# Designing an antibody Fv against 3-hydroxyacyl-ACP dehydratase

The target is 3-hydroxyacyl-ACP dehydratase from Vibrio taketomensis.

Target sequence: MIRQLPLVTQVTRDEQICTLSMLIQPTLKYFRGHFDEFPILPGVVQLDWALHYAQDVFEQSFELCGMEVVKYQCPISPNTELLLELVWYRELNKLSFRYFDSQVSYSQGKVKLK

Starting Fv, numbered sequentially along each chain: VH: QVQLQQSRAELARPGASVKMSCKASGYSFSLYEMQWVKQRPGQALEWIGYIFAARNTIKNNQKFKDKATLTADKSSSTAYMQLSSLTSDDSAVYYCARVGFRDDYWGQGTTLTVSS VL: DIVLTQSPAILSVTPGDSVSLSCRASQSVRNYLHWYQQRSHESPRLLITYASYSASGIPSRFSGNGSGTDFTLNINSVETEDFGMYFCQQVSRVPYTFGGGTKLEIK

Modelled complex:
Amino acid sequence: MIRQLPLVTQVTRDEQICTLSMLIQPTLKYFRGHFDEFPILPGVVQLDWALHYAQDVFEQSFELCGMEVVKYQCPISPNTELLLELVWYRELNKLSFRYFDSQVSYSQGKVKLK
Amino acid sequence: QVQLQQSRAELARPGASVKMSCKASGYSFSLYEMQWVKQRPGQALEWIGYIFAARNTIKNNQKFKDKATLTADKSSSTAYMQLSSLTSDDSAVYYCARVGFRDDYWGQGTTLTVSS
Amino acid sequence: DIVLTQSPAILSVTPGDSVSLSCRASQSVRNYLHWYQQRSHESPRLLITYASYSASGIPSRFSGNGSGTDFTLNINSVETEDFGMYFCQQVSRVPYTFGGGTKLEIK
């Protein structure tokens, strides 16, 4: 399966925290559906993107070995501008991710890496 | 279209303070860091710091910690920088900028002249 | 603070020449290095991000390479509009320091 990605418009680094500013473009295949009047970004895609970008920005190959907490609080719709925040707890072999903007927390999770 | 409009040139006396502004339009202001950069005539660029409003984060170059104070007003999409205890070394052009992965946007610069 | 040393300080060339500008960091910045152009009396302009990625609208004659501490900006077949100042900036850790600049001037 070929991964489609959001439009990353800025990357901000602050030690072990990396923040990606992104536009969730409506042309993503994940919004296609004959019966959807209000398409939303699937939670599995949100997790997939978090792991993908974490491997890119931290220059590491990660293998997911567990999920501690994953919460999907608000749907992410086409044309949403938001932030993906990634925190790598390298001594604990954990990755934290959070999708949010200045007013809304969309999703967050913490996963265990090998 | 993205635009950064900076406040007009300032003339100040030593010891005074000035507050300059950078008004952003054409993008979601709080979702990007706003950087401030100093350039004295004929000199290199100096990084002052950034403010990232949605993260409630301000990062300062330690060299400017007691000199420059960065703030933002989300409702007006405006970043501010206050320079205090001015000396002739503060005479420079000051830029605000949004620097992204593939695109950058710079204000036109605000010239500060500090003279006795 | 990470110090960026640019060399040469001044590079005099004839249009059509190909040149390389050097930026050396005092410690590793991995690939977190940007290159800027600044013409006289203008704001800086982004050329290259993360050592090697071309910014939008930048002519293909500009390219960057390097990682760690040693970085190069290449300009193939310099055009008259390319004369001016060039700065590198590291964005690996705060403060995001700039190099001292290289002046590209007509011979």

Every structure and every effect on binding described here is a computational prediction, and none has been measured.

## Variant 1

In this model, heavy-chain E33->D appears to leave the Fv far worse at binding the target. In the starting design, the glutamate hydrogen-bonds to target T12, rests against target Q10 and T12, and bonds to Q10 through its backbone. With aspartate, the complex cannot be placed reliably. The charge is unchanged, so the likely problem is reach, as aspartate is one carbon shorter. The starting design remains the baseline.

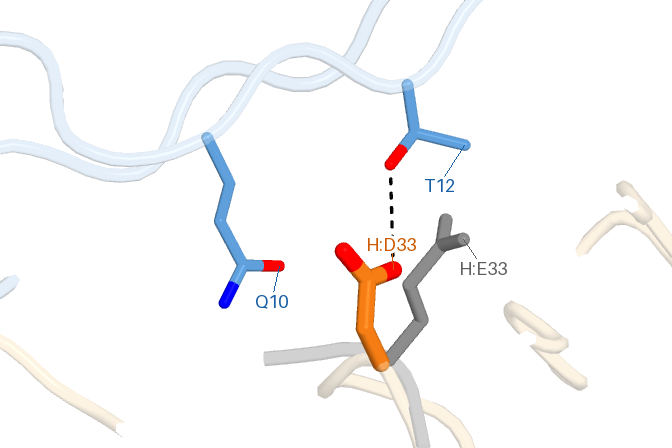
Heavy-chain E33->D is shown with the old side chain in gray, the new one in orange, and target Q10 and T12 in blue. Dashes in these pictures mark polar contacts in a single prediction; the discussion ignores those that don't recur across predictions.

## Variant 2

In this Fv, heavy-chain F52->L + light-chain V94->T is predicted to boost binding. The phenylalanine lies against target T12, T19 and L83, whereas leucine keeps only T19. The valine has no steady partner, and threonine merely grazes target R13.

The benefit may arise elsewhere: light-chain R30 gains a salt bridge to target D56 and a hydrogen bond to its backbone, and the backbone of light-chain S92 bonds to target R13. Neither edit can be credited alone, and both enter the baseline.

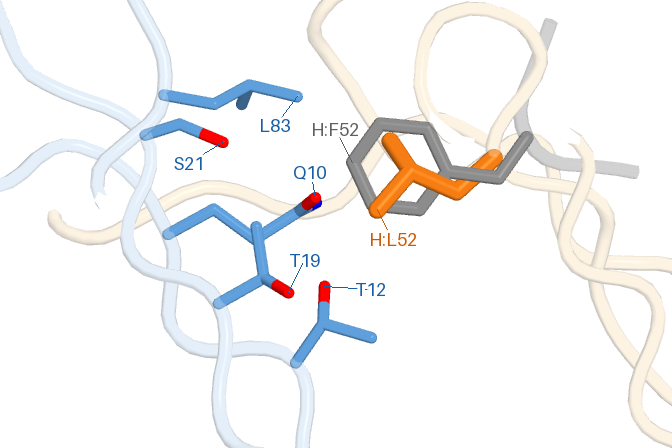
Heavy-chain F52->L is shown with target T12, T19 and L83.

## Variant 3

Swapped into the baseline, light-chain Y32->F greatly boosts predicted binding. This CDR-L1 ring gives up its hydrogen bond to target R13 but still lies against that residue, and now meets target V57 too. A plain aromatic ring plausibly suits the valine and the hydrocarbon stem of the arginine better than one carrying a hydroxyl.

Light-chain Y50 bonds to the backbone of target V11, and light-chain S92 and R93 engage target E15, while some heavy-chain packing on target Q10, T12 and T19 is lost. The edit is kept.

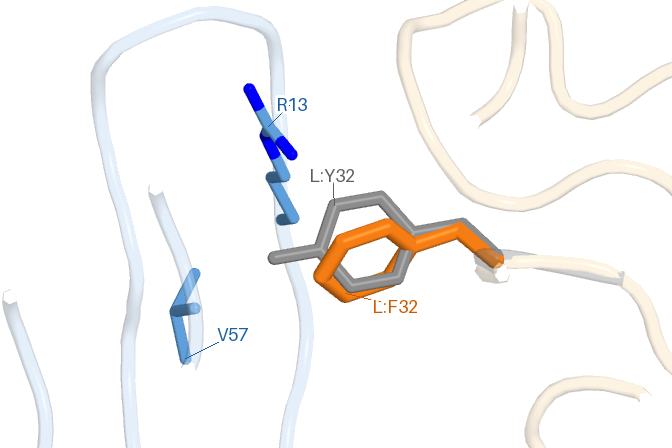
Light-chain Y32->F is shown beside target R13 and V57, with the old binder laid onto the new pose.

## Variant 4

Heavy-chain Y32->P appears to make the modelled Fv a far weaker binder. The CDR-H1 tyrosine hydrogen-bonds to target T9 and covers target T9, Q10 and S21. The proline variant has no dependable predicted arrangement on the target. Proline offers neither the broad aromatic face nor the hydroxyl, and it may also distort the loop. The baseline keeps tyrosine.

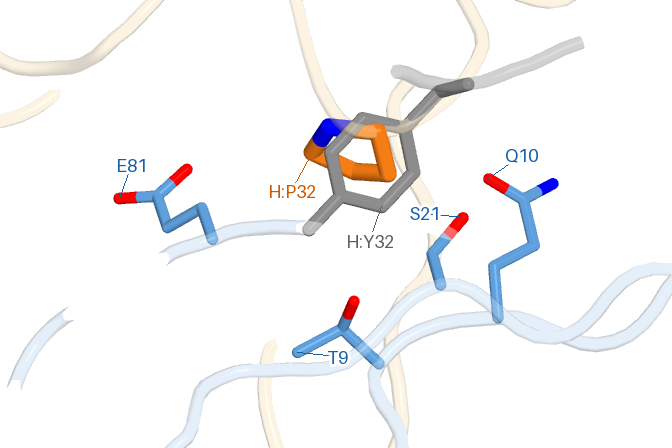
Heavy-chain Y32->P is shown with target T9, Q10, S21 and E81.

## Variant 5

Heavy-chain V99->G sharply reduces predicted binding. The valine, in CDR-H3, contacts the target through a hydrogen bond from its backbone to target Q10. Glycine could in principle make the same bond, yet no convincing complex emerges. The branched side chain may hold the loop in a shape that flexible glycine cannot maintain. The edit is dropped.

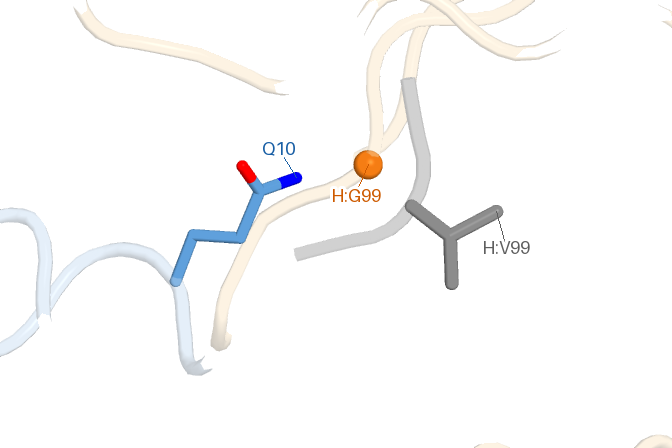
Heavy-chain V99->G is shown next to target Q10.

## Variant 6

Introduced into the baseline, light-chain T94->R + light-chain Y96->Q is expected to impair binding severely. In the baseline, the threonine sits against target D14 and hydrogen-bonds to it through both backbone and side chain, while the tyrosine bonds to the backbone of target R13.

The new contacts are too uncertain to read. Arginine might seem a natural partner for aspartate, but it may be too long here, and glutamine may fall short of the target backbone. Either edit could be responsible, and neither is kept.

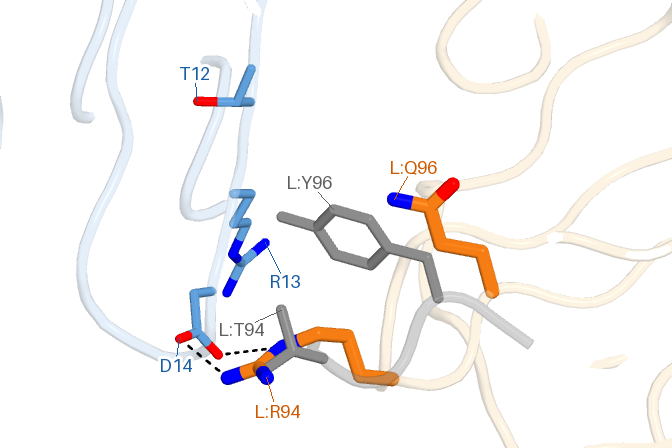
Light-chain T94->R + light-chain Y96->Q is shown with target T12, R13 and D14.

## Variant 7

In the model, heavy-chain A54->L leaves the Fv much worse at binding. The CDR-H2 alanine touches target S102, and leucine extends that contact to target F100 and D101. However, neighboring heavy-chain R55 loses a hydrogen bond to target T19 and ends up near the like charge of target R98. The added bulk may shift the loop at a cost that outweighs the extra packing. Alanine stays.

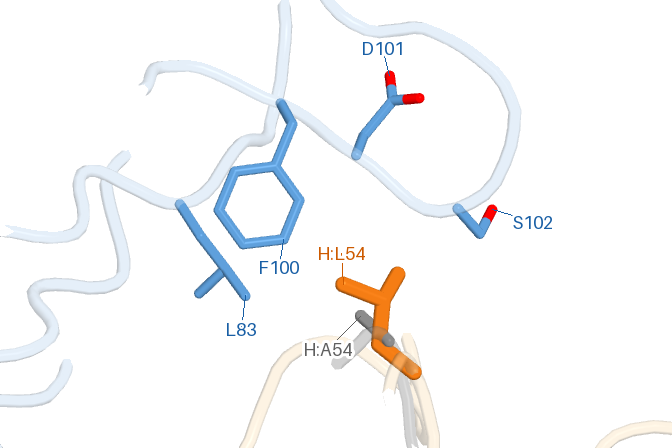
Heavy-chain A54->L is shown with target F100, D101 and S102.

## Variant 8

In this Fv, light-chain N31->K + light-chain S92->N improves computed binding. Asparagine at position 31 has no consistent contact, whereas lysine reaches target D56 to form a salt bridge. At position 92, asparagine preserves the backbone-to-backbone bond with target E15 and adds packing and a hydrogen bond to target R13.

Heavy-chain Y50 also regains target T12, although light-chain R30 loses its bonds to the backbone of target D56 and V57 and approaches the positive target R90. Both edits add plausible polar pairings, but their shares cannot be separated. Both join the baseline.

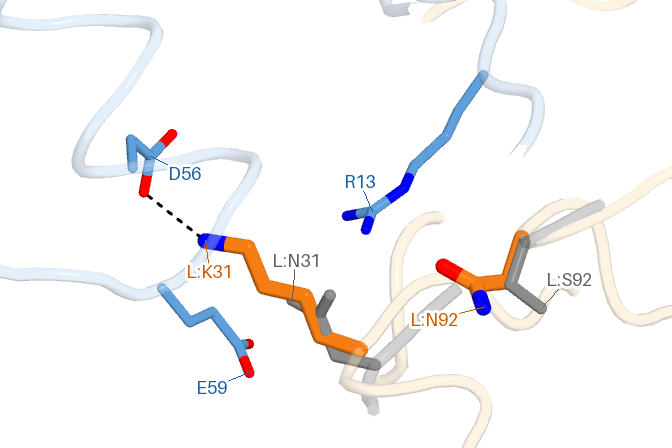
Light-chain N31->K + light-chain S92->N is shown with target R13, D56 and E59.

## Variant 9

Added to the baseline, heavy-chain S28->N + light-chain N92->Q leaves predicted binding about the same. The serine's hydrogen bond to target E81 gives way to a glancing contact. Glutamine at light-chain 92 loses the hydrogen bond to target R13 but retains the packing there and the backbone bond to target E15. Neither lost bond seems essential, and the baseline is unchanged.

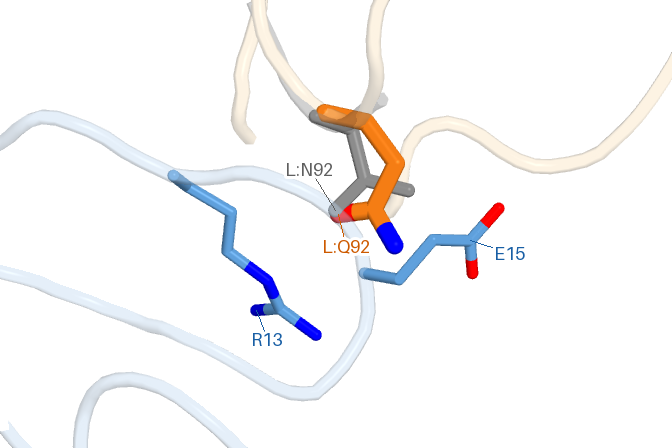
Light-chain N92->Q is shown beside target R13 and E15.

## Variant 10

Heavy-chain Y32->R + light-chain K31->A appears to leave the modelled Fv far poorer at binding. The pair removes both the ring that covers target T9, Q10 and S21 and the salt bridge to target D56, and no trustworthy placement results. Variant 4 suggests that losing the tyrosine could be enough, though losing the lysine may contribute. Both edits are discarded.

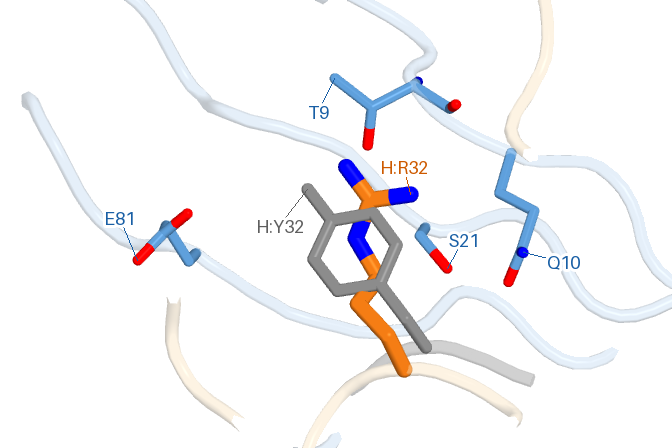
Heavy-chain Y32->R is laid onto the earlier design's pose, near target T9, Q10, S21 and E81.

## Variant 11

Heavy-chain Y32->D is predicted to reduce binding greatly. Again the complex is too uncertain to show new contacts. Aspartate is probably too small to replace the tyrosine over target T9, Q10 and S21, and it would bring negative charge near target E81. Together with the proline and arginine variants, this points to a need for the tyrosine's shape and chemistry. The baseline stands.

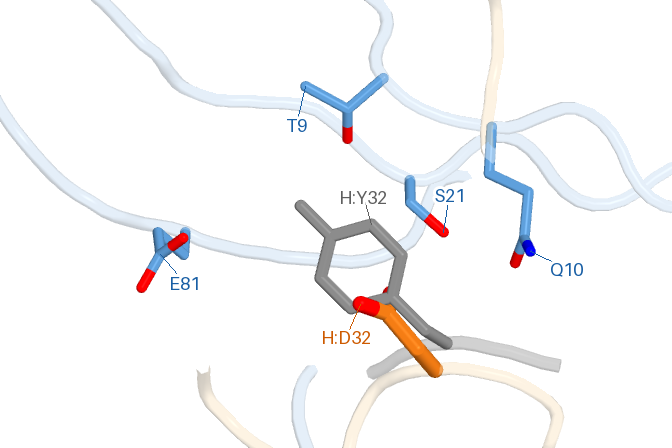
Heavy-chain Y32->D is laid onto the earlier design's pose, with target T9, Q10, S21 and E81.

## Variant 12

Swapped into the baseline, heavy-chain R55->P strengthens predicted binding. The arginine lies along target T19, E85 and F100 and forms a salt bridge with E85, while proline touches only F100. These reduced contacts do not explain the gain. Proline may stiffen CDR-H2 in a useful shape, or the loop may benefit from shedding a long, charged side chain. The edit is carried forward.

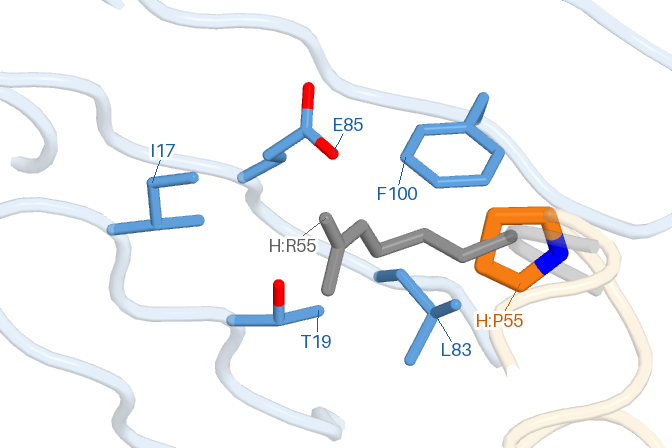
Heavy-chain R55->P is shown with target T19, E85 and F100.

## Variant 13

In this model, light-chain F32->Q + light-chain N92->Q makes the Fv a much poorer binder. The ring's packing on target R13 and V57 dwindles to a faint touch on R13. Position 92 loses its bonds to target R13 and E15 and only brushes R13 and E59.

Light-chain Y50 also loses its bond to target V11, and light-chain R93 its packing on target E15, while the heavy chain gains some contacts. Since light-chain N92->Q is tolerated in variant 9, the missing ring is the likelier cause. Neither edit is kept.

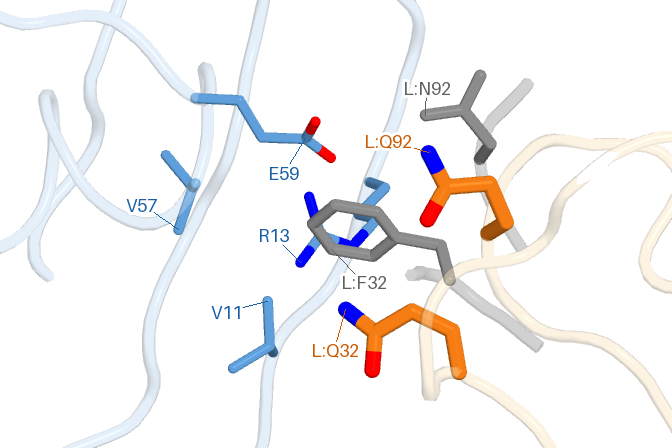
Light-chain F32->Q + light-chain N92->Q is shown with target V11, R13, V57 and E59.

## Variant 14

Light-chain F32->L sharply lowers computed binding. Leucine still meets target R13 but no longer reaches target V57. The hydrogen bonds from light-chain Y50 to target V11 and from light-chain N92 to target R13 disappear, and new heavy-chain contacts do not compensate. Hydrophobicity alone seems insufficient here, with the length and flat face of the ring also mattering. Phenylalanine stays.

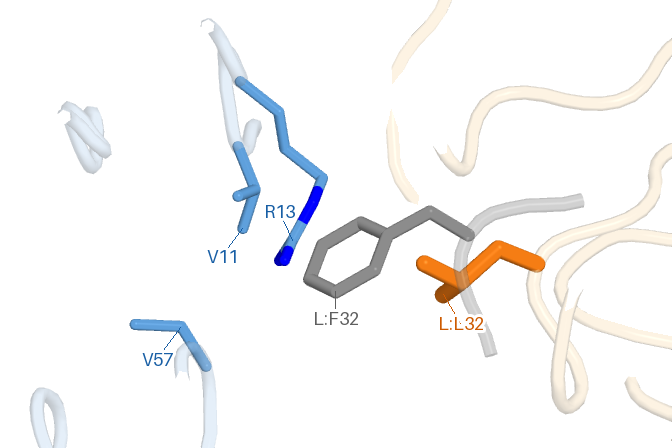
Light-chain F32->L is shown beside target V11, R13 and V57.

## Variant 15

Placed in the baseline, heavy-chain R98->Y + light-chain Y96->L severely impairs predicted binding. The arginine only skims target Q10, while the light-chain tyrosine bonds to the backbone of target R13, which a leucine side chain cannot do. The variant yields no reliable complex. As in variant 6, light-chain Y96 changes alongside another residue, so its importance is only suggested, and the arginine may itself support CDR-H3. Both edits are dropped.

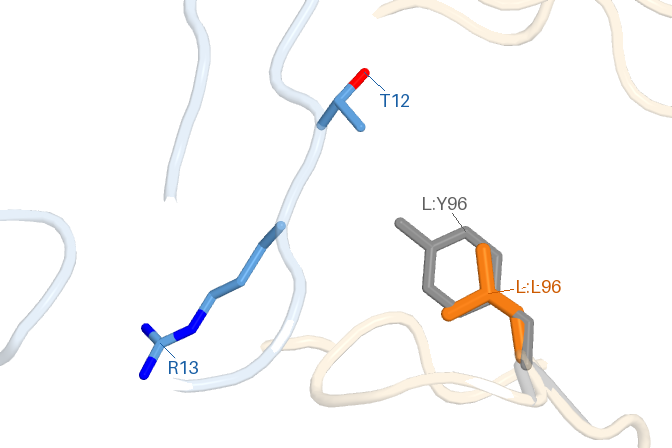
Light-chain Y96->L is laid onto the earlier design's pose, next to target T12 and R13.

## Variant 16

Heavy-chain L31->Q appears to leave the modelled Fv worse at binding. The CDR-H1 leucine nestles against target E81, L83 and D101. Glutamine keeps the backbone bond to target S21 and the D101 contact, and adds a hydrogen bond to the backbone of E81, but loses the packing on E81 and L83. Nonpolar contact seems worth more here than the new bond, and the baseline retains leucine.

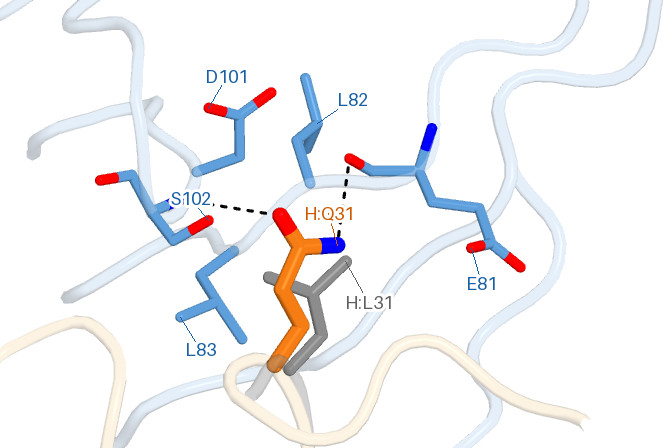
Heavy-chain L31->Q is shown with target E81, L83 and D101.

## Variant 17

In this Fv, heavy-chain S30->A does not appreciably alter predicted binding. The serine's hydrogen bond to target S102 becomes a marginal contact, while heavy-chain F101 gains packing on target T9. The bond may be worth little, or the two changes may offset each other. The edit is not adopted.

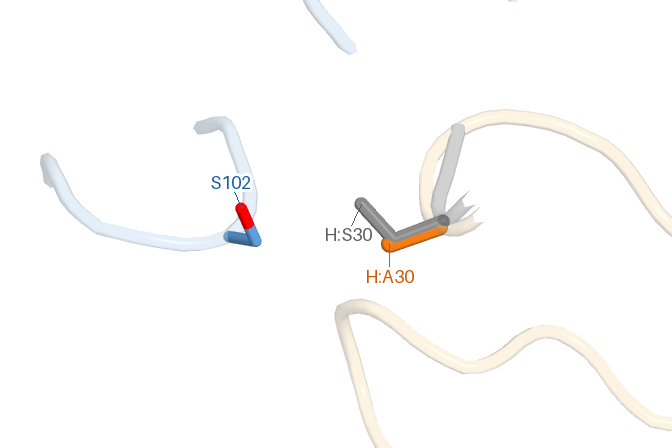
Heavy-chain S30->A is shown next to target S102.

## Variant 18

Applied to the baseline, heavy-chain L31->F + heavy-chain L52->V is expected to weaken binding greatly. Both leucines touch target L83, with the first also meeting target E81 and D101 and the second target T19. The variant cannot be positioned with confidence. Phenylalanine may crowd this patch and valine may leave a gap, but neither effect is isolated. Both leucines stay.

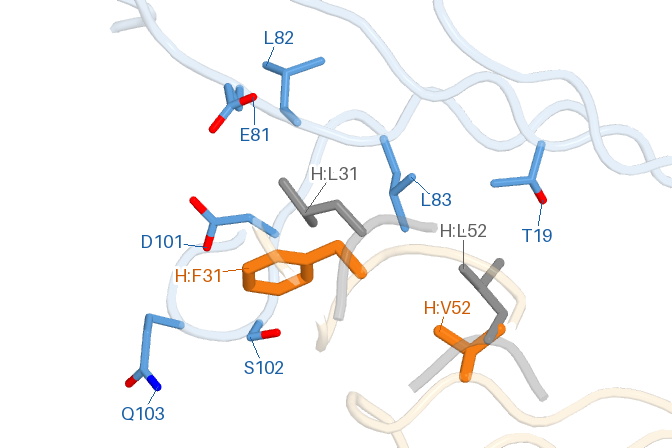
Heavy-chain L31->F + heavy-chain L52->V is laid onto the earlier design's pose, near target T19, E81, L83 and D101.

## The final design

The best design is variant 12, which has a confidently modelled interface and is predicted to bind far better than the start. It carries heavy-chain F52->L + R55->P and light-chain N31->K + Y32->F + S92->N + V94->T.

Final sequence: VH: QVQLQQSRAELARPGASVKMSCKASGYSFSLYEMQWVKQRPGQALEWIGYILAAPNTIKNNQKFKDKATLTADKSSSTAYMQLSSLTSDDSAVYYCARVGFRDDYWGQGTTLTVSS VL: DIVLTQSPAILSVTPGDSVSLSCRASQSVRKFLHWYQQRSHESPRLLITYASYSASGIPSRFSGNGSGTDFTLNINSVETEDFGMYFCQQVNRTPYTFGGGTKLEIK

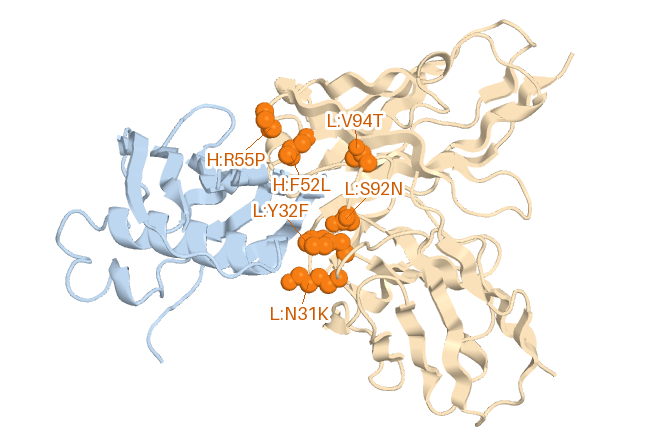
The whole final complex is shown with the target in pale blue, the binder in pale orange, and side chains that differ from the start as orange spheres.

## What this target wants from a binder

The predictions favor an Fv that follows target T9 through E15 with hydrogen bonds and adds well-fitted packing alongside. On the heavy chain, that means tyrosine at 32, the full reach of glutamate at 33, and valine rather than glycine at 99. The patch around target T19, L83 and F100 suits modest nonpolar heavy-chain residues: leucines at 31 and 52, alanine at 54 and proline at 55.

On the light chain, the clearest preference is phenylalanine at 32, against target R13 and V57. Lysine at 31 for target D56, asparagine at 92 and tyrosine at 96 for target R13, and threonine at 94 for target D14 are supported only by paired edits. The side-chain hydrogen bonds at heavy-chain 28 and 30 and light-chain 92 appear dispensable.

The predictions argue against removing the aromatic ring at position 32 of either chain, shortening heavy-chain E33, putting glutamine at heavy-chain 31, or adding bulk at heavy-chain 54. Side chains that fit their site and leave neighboring contacts intact seem to matter more than simply adding contacts.